Engineer: The site on 30S ribosomal protein S6 from Phascolarctobacterium mixes greasy strand residues with charged side chains and loops. How does a small helical binder cover the one while accommodating the other?

The target sequence: MRKEYEMVFIVKPIEKKQFEVAIQKIENIITDNGDDIKVTERWGKKHIAYQINGFNEGLFAFIIFQAEDKTVKNLEKMINHTDEIIQNMIIRKEMESSKQLYRLK

The starting minibinder, 84 residues long: MSEEEKKLVIEAIKELFEELKKLKTKEEKLKLLKDFKAFAEEQKKISPEVYKALMKVYSRGLAAIFMPPEEIEKDMEELIKKVQ

Backbone model:
């Protein structure tokens, strides 16, 4: 069953090629499972709230994709073995929610 | 977008990013962003242009989880400028 996921990830700010390679690695895992990439955005270099591995800046990217849960597990495994990616966050969209009462704060 | 729609988007940016600067935990920030996304989704049937703008604001808000308040402020100002 495919779900919508949103991912932010941060790459070491050493080489621009490392940033593009990291994006390609993530996109390949998604597409190799036959899943869909909806959006890829490159947000550039930004300061990080806490120093990570000696870096206080990172190259930020954002991906929206629709995938099976096993793809997310494969992404997490690959990220664990990829030194260039210093931080990530993957959020799953809720499956039932199009009629919510809401407000800001 | 109309001037009224721009004002709506600008107020939404300010409300979201000012609160993101104040919140202390990832969990609080994610709850706020979830509520913001729900607000953006409701706008889809009213104005697709506002919806698209708010979804870009939401995605930049997700990045703010990892940023210090000074960087969050810079992103807020940049987003407001783009709407104007």
């Amino acid at each position: 069953m495919r779900k919508e996921y949103e991912m932010v990830f941060i790459v070491k700010p050493i080489e621009k090629k490392q940033f593009e390679v990291a994006i390609q690695k993530i996109e390949n895992i998604i597409t190799d499972n036959g899943d869909d990439i909806k959006v890829t955005e490159r947000w550039g270099k930004k300061h990080i709230a806490y120093q990570i591995n000696g870096f206080n800046e990172g190259l930020f990217a954002f991906i929206i994709f629709q995938a099976e849960d096993k793809t997310v597990k494969n992404l997490e495994k690959m990220i664990n073995h990829t030194d260039e990616i210093i931080q990530n966050m993957i959020i799953r969209k809720e499956m039932e929610s199009s009629k919510q009462l809401y407000r800001l704060k | 977008m109309s001037e009224e729609e721009k004002k709506l988007v600008i107020e939404a940016i300010k409300e979201l990013f000012e609160e993101l600067k104040k919140l202390k935990t990832k969990e609080e920030k994610l709850k706020l962003l979830k509520d913001f996304k729900a607000f953006a989704e409701e706008q889809k049937k009213i104005s697709p242009e506002v919806y698209k703008a708010l979804m870009k604001v939401y995605s930049r808000g997700l990045a703010a989880i990892f940023m210090p308040p000074e960087e969050i402020e810079k992103d807020m100002e940049e987003l407001i400028k783009k709407v104007q």

Analyst: Initially, binder helix 3 lies across the strands, helix 2 reaches toward the target's tail, and a loop and helix 4 meet target residues K46 to A49. Every structure and outcome here is a model's prediction, not a measurement.

Engineer: The first candidate is E71D. In binder helix 4, E71 rests against target K46 and H47.

Analyst: Predicted binding is weaker. Aspartate hydrogen-bonds to H47 but loses K46, probably because it is shorter.

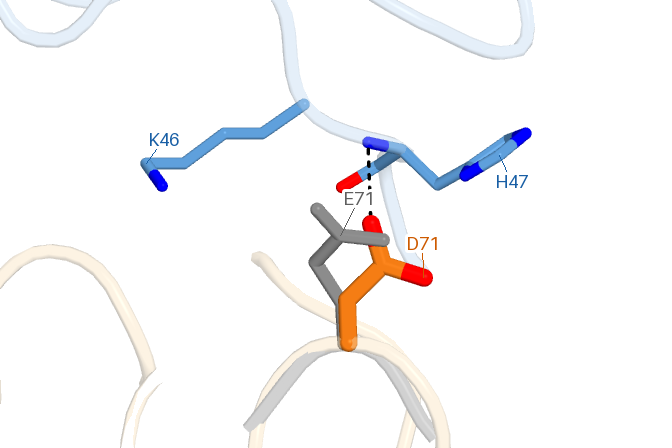
E71D beside target K46 and H47, with the old side chain gray, the new one orange and target residues blue. Only one of the repeated predictions is pictured each time, with dashes for its possible hydrogen bonds; some don't hold up in repeat predictions, and the text doesn't count them.

Engineer: What about A38R, F39Y and F66M? In helix 2, A38 has no steady partner and F39 touches target Y102. Helix 3's F66 covers target V8, I10, F60, Q87 and M89, with a backbone hydrogen bond to A49.

Analyst: The modelled interface deteriorates sharply. R38 and Y39 find no lasting contact, and M66 loses target F60 and M89. Losing the ring may matter, but these changes aren't separated.

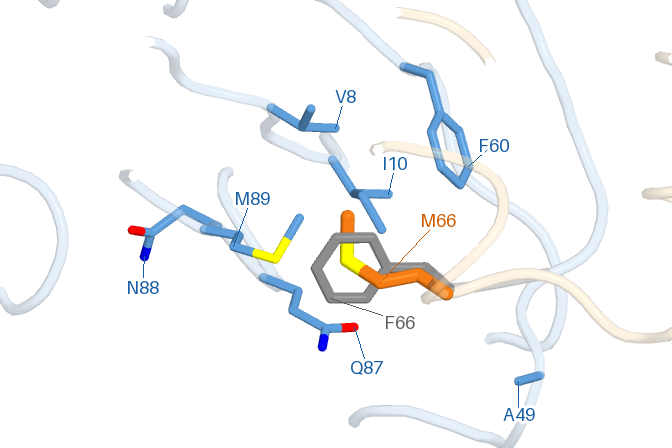
F66M among target V8, I10, F60, Q87 and M89.

Engineer: And M67F, in the loop after helix 3? The methionine lies on target K46 and F60.

Analyst: Computed binding goes down. Phenylalanine keeps both partners, and binder E78 gains a salt bridge to target K46, so the contacts don't explain the drop.

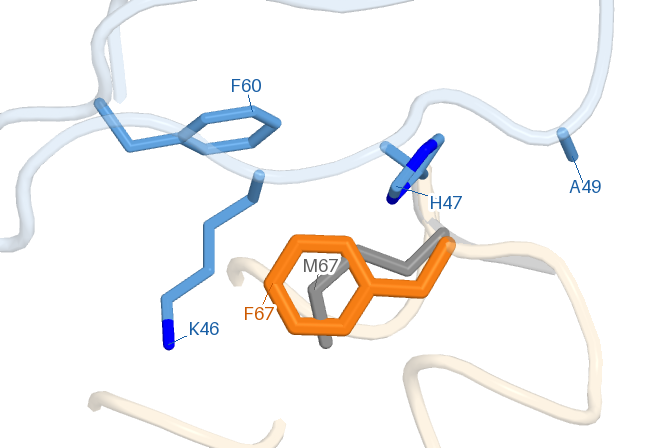
M67F near target K46 and F60.

Engineer: Take D35V with L62Q. Helix 2's D35 has no steady contact, while helix 3's L62 nestles against target F62, M89 and I91.

Analyst: This is expected to be a much weaker binder. V35 stays unengaged, and Q62 trades its hydrophobic contacts for a hydrogen bond to target E6. A polar amide probably suits that greasy patch poorly.

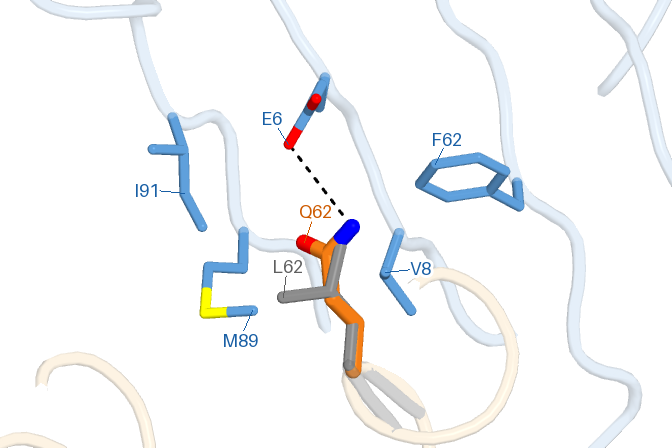
L62Q with target E6, F62, M89 and I91.

Engineer: How do K26W, E42A and F66I fare? In helix 2, K26 touches target M89 and E42 has no regular partner. F66 sits on the strands.

Analyst: They are predicted to be severely damaging. No reliable bound arrangement emerges, so there are no contacts to interpret.

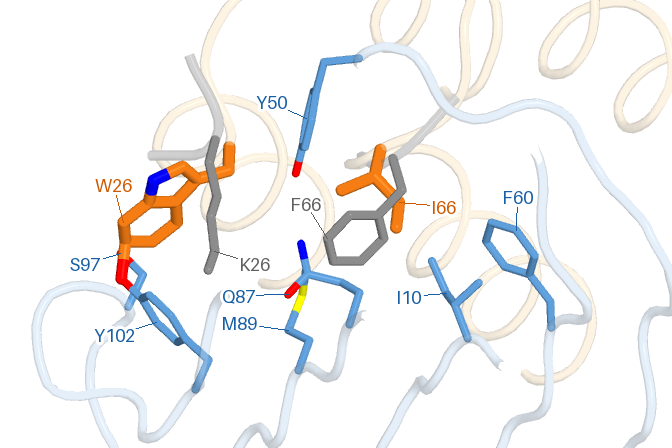
F66I and K26W, with target residues including I10, F60, M89 and Y102.

Engineer: S59A alters helix 3, where the serine meets target W43 and F62.

Analyst: The modelled interface improves, and this becomes the template. Alanine keeps both contacts, and its methyl group plausibly suits aromatic neighbours better than a hydroxyl.

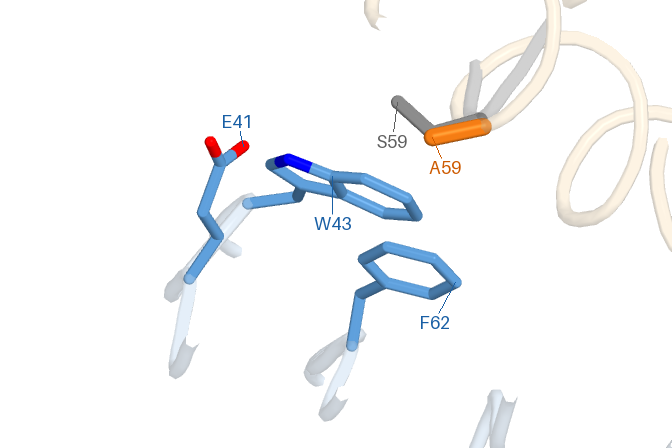
S59A beside target W43 and F62.

Engineer: Now Y58R and A63G, also in helix 3. Y58 touches and hydrogen-bonds to target E6, and A63 lies against target W43 and F60.

Analyst: Predicted binding is stronger, so both join the template. R58 takes over from binder K37 in forming a salt bridge to target E6, while G63 only grazes the strands and A59 leaves target W43. Binder L32 and F36 now reach target Y102, and K37 bonds to the backbone of target E94. Charge pairing or a resettled binder could be responsible, and neither change can claim sole credit.

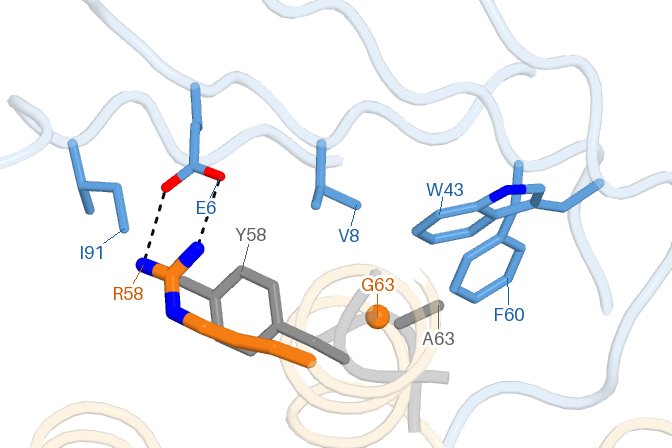
A63G and Y58R with target E6, V8, W43 and F60.

Engineer: Consider I46K, R58H and E71Q. Helix 2's I46 has no steady partner, R58 pairs with target E6, and E71 touches target K46 and hydrogen-bonds to H47.

Analyst: Computed binding is about level, and the template stays. The new lysine is unengaged and H58 merely brushes E6, while Q71 keeps target K46 and the bond to H47's backbone. The E6 salt bridge may be dispensable, unless the other changes compensate.

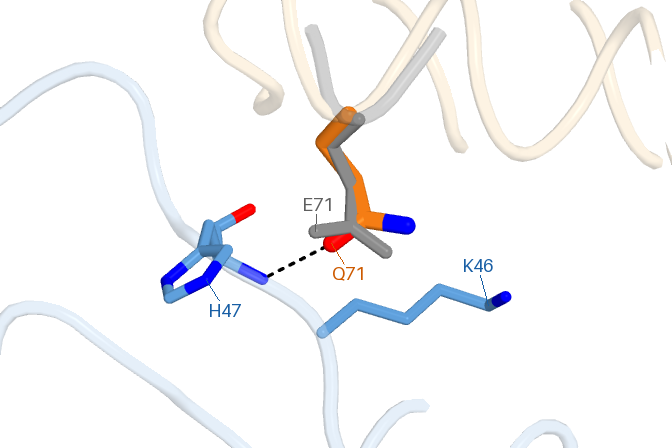
E71Q beside target K46 and H47.

Engineer: What of E42D with M67Q? In this template E42 touches target Q100, and M67 spans target K46 and F60.

Analyst: The pair is predicted to be damaging. D42 adds a hydrogen bond to Q100, but Q67 loses K46. Methionine's flexible, nonpolar chain may fit best there, though E42D could contribute.

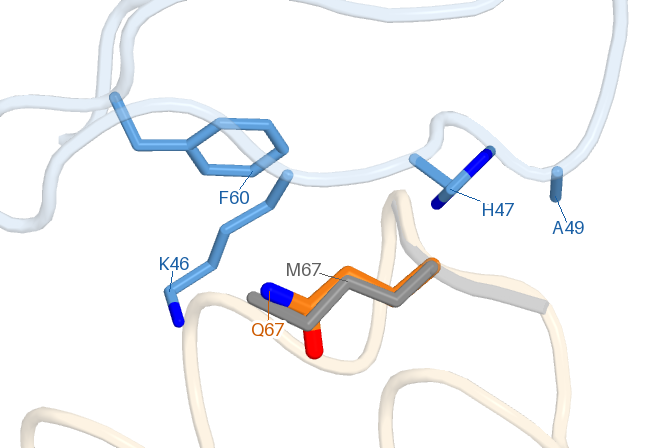
M67Q near target K46 and F60.

Engineer: And A38M? The alanine only skims target K99.

Analyst: It is predicted to be tolerated, without gain. Methionine skims K99 too, so the extra bulk apparently finds nothing to fill.

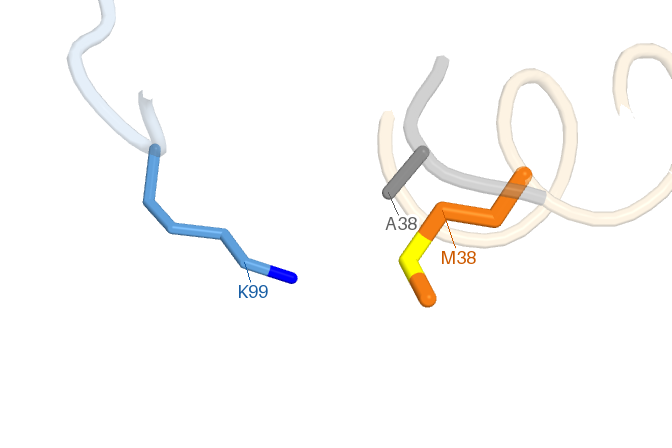
A38M near target K99.

Engineer: Next come K34N, K37E and G63L. Helix 2's K34 pairs with target E94 and touches E96, while K37 touches target K93 and bonds to E94's backbone. G63 grazes target V8, W43 and F60.

Analyst: Computed binding falls steeply. N34 disengages, although E37 forms a salt bridge with K93 and L63 meets W43 and F60. Binder L32 and F36 lose target Y102, and M67 loses target F60. Leucine may wedge the helix outward, or the lost lysines may matter.

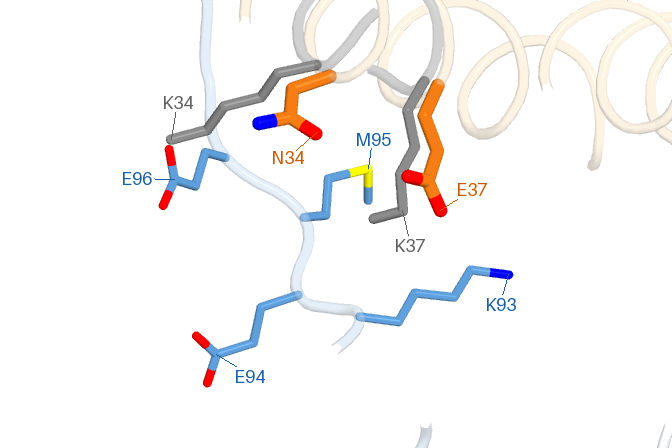
K37E and K34N with target K93, E94 and E96.

Engineer: What happens with D35R and P68M? D35 now lies against target L101 and Y102, and the loop's P68 against target H47, I48 and A49.

Analyst: Predicted binding hardly moves, so neither is kept. R35 shifts to target Q100. M68 retains proline's partners and adds a backbone hydrogen bond to H47, plausibly through the amide hydrogen that proline lacks.

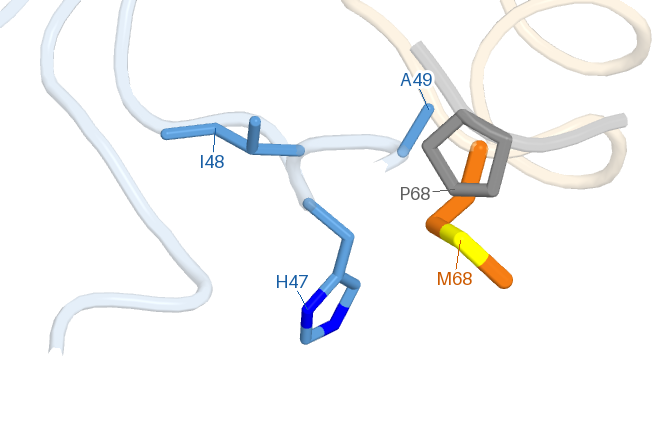
P68M along target H47, I48 and A49.

Engineer: Then L16R and L32Q? Helix 1's L16 just brushes target Y102, and helix 2's L32 rests on it.

Analyst: A weaker binder is expected. Neither replacement holds Y102, binder F36 loses it too, and F39 loses target L104. Polar residues probably spoil a hydrophobic seat for the target's tail.

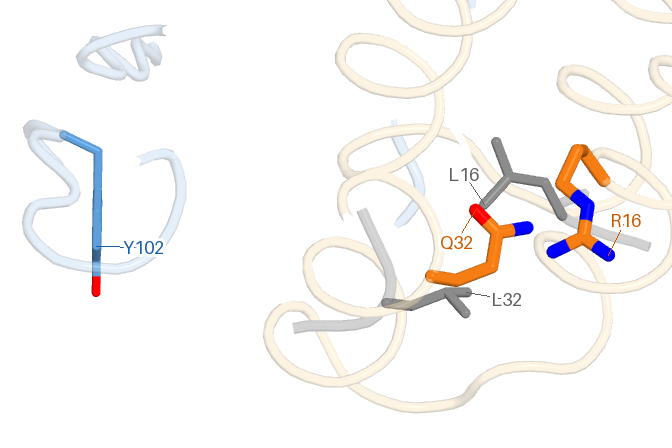
L32Q and L16R near target Y102.

Engineer: Another candidate combines L30F, L32T and F66W. Helix 2's L30 touches target M89, L32 touches target Y102, and F66 covers its strand patch.

Analyst: The modelled interface deteriorates. W66 keeps phenylalanine's partners, but F30 moves to target I91, T32 loses Y102, and binder K26, K34 and K37 all shed contacts. The trouble may lie in helix 2, though tryptophan isn't cleared.

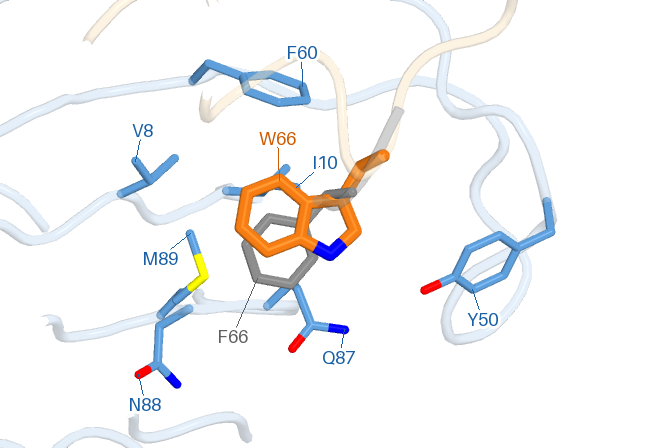
F66W among target V8, I10, F60, Q87 and M89.

Engineer: How about F36W with L62M? F36 leans on target Y102, and L62 now contacts target E6, M89 and I91.

Analyst: Predicted binding is far weaker. M62 keeps those partners and adds target V8, but W36 and binder L32 lose Y102, and F39 loses target L104. The larger ring may displace the tail, though methionine could share the blame.

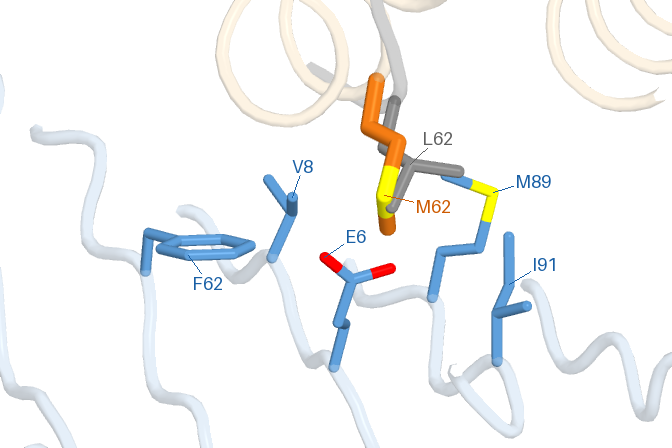
L62M with target E6, V8, M89 and I91.

Engineer: Suppose R60K accompanies E71D. Helix 3's R60 lies on target W43, near the like charge of target K46. E71 contacts target K46 and H47.

Analyst: Computed binding goes down. K60 keeps W43, D71 again loses K46, and binder L32 and F36 slip off target Y102. That fits aspartate being too short, and leaves lysine's effect unclear.

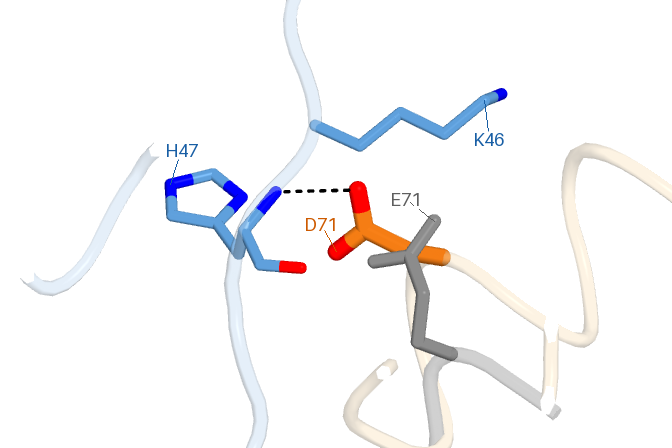
E71D next to target K46 and H47.

Engineer: What does F66H do alone, in place of the ring covering target V8, I10, F60, Q87 and M89?

Analyst: It is predicted to be highly damaging. Histidine keeps the backbone bond to target A49 but loses V8 and M89. A smaller, more polar ring probably covers this hydrophobic patch inadequately.

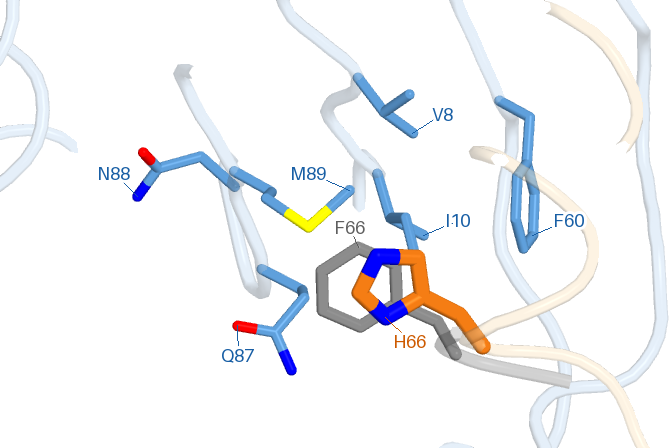
F66H among target V8, I10, F60, Q87 and M89.

Engineer: And P68A, where proline meets target H47, I48 and A49?

Analyst: The change looks neutral for predicted binding and isn't kept. Alanine gives up I48 and A49 but gains the backbone bond to H47, perhaps an even trade.

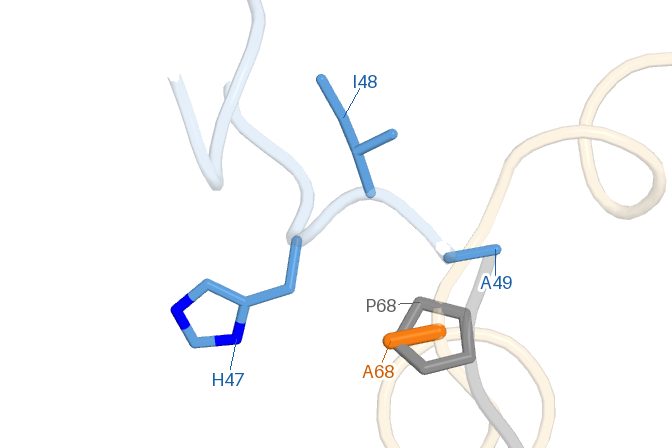
P68A along target H47, I48 and A49.

Engineer: Take R60I, P68S and E71Q together. R60 sits on target W43 near K46, P68 lines target H47 to A49, and E71 engages target K46 and H47.

Analyst: They are predicted to be advantageous and enter the template. I60 keeps W43 without bringing positive charge near K46, S68 makes the backbone bond to H47, and Q71 retains both partners. Binder D35 gains a hydrogen bond to target S98, while K37 loses its bond to target E94. Reduced repulsion is a plausible cause, but no change is isolated.

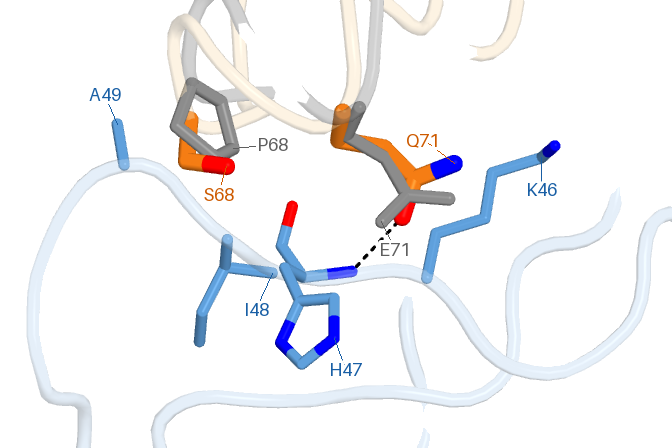
P68S and E71Q beside target K46, H47, I48 and A49.

Engineer: Which design comes out best overall?

Analyst: That one, carrying Y58R, S59A, R60I, A63G, P68S and E71Q. Its interface is confidently modelled, and it is expected to be a much stronger binder than the start.

Its sequence: MSEEEKKLVIEAIKELFEELKKLKTKEEKLKLLKDFKAFAEEQKKISPEVYKALMKVRAIGLGAIFMSPEQIEKDMEELIKKVQ

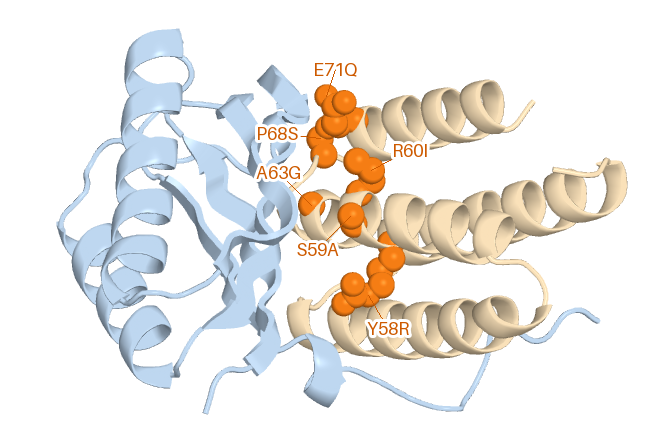
The whole final complex, with the target pale blue, the binder pale orange and side chains that differ from the start as orange spheres.

Engineer: So what does this target want from a binder?

Analyst: The predictions favor hydrophobic cover for its strands: binder F66 over target V8, I10, F60 and M89, L62 against target M89 and I91, and M67 beside target K46 and F60. They favor alanine at binder position 59 and, on evidence from combined changes, a small residue at 63, isoleucine at 60 on target W43, and arginine at 58 facing target E6. Binder L32, F36 and F39 appear to seat the tail around target Y102. Position 71 seems to need the length of glutamate or glutamine to touch target K46, while 68 accepts varied side chains and can bond to target H47 through its backbone.

They disfavor histidine at 66, phenylalanine at 67 and aspartate at 71, and probably polar residues at 32 and 62 or extra bulk at 36 and 63. A new hydrogen bond or salt bridge is no assurance of better predicted binding when existing packing is lost.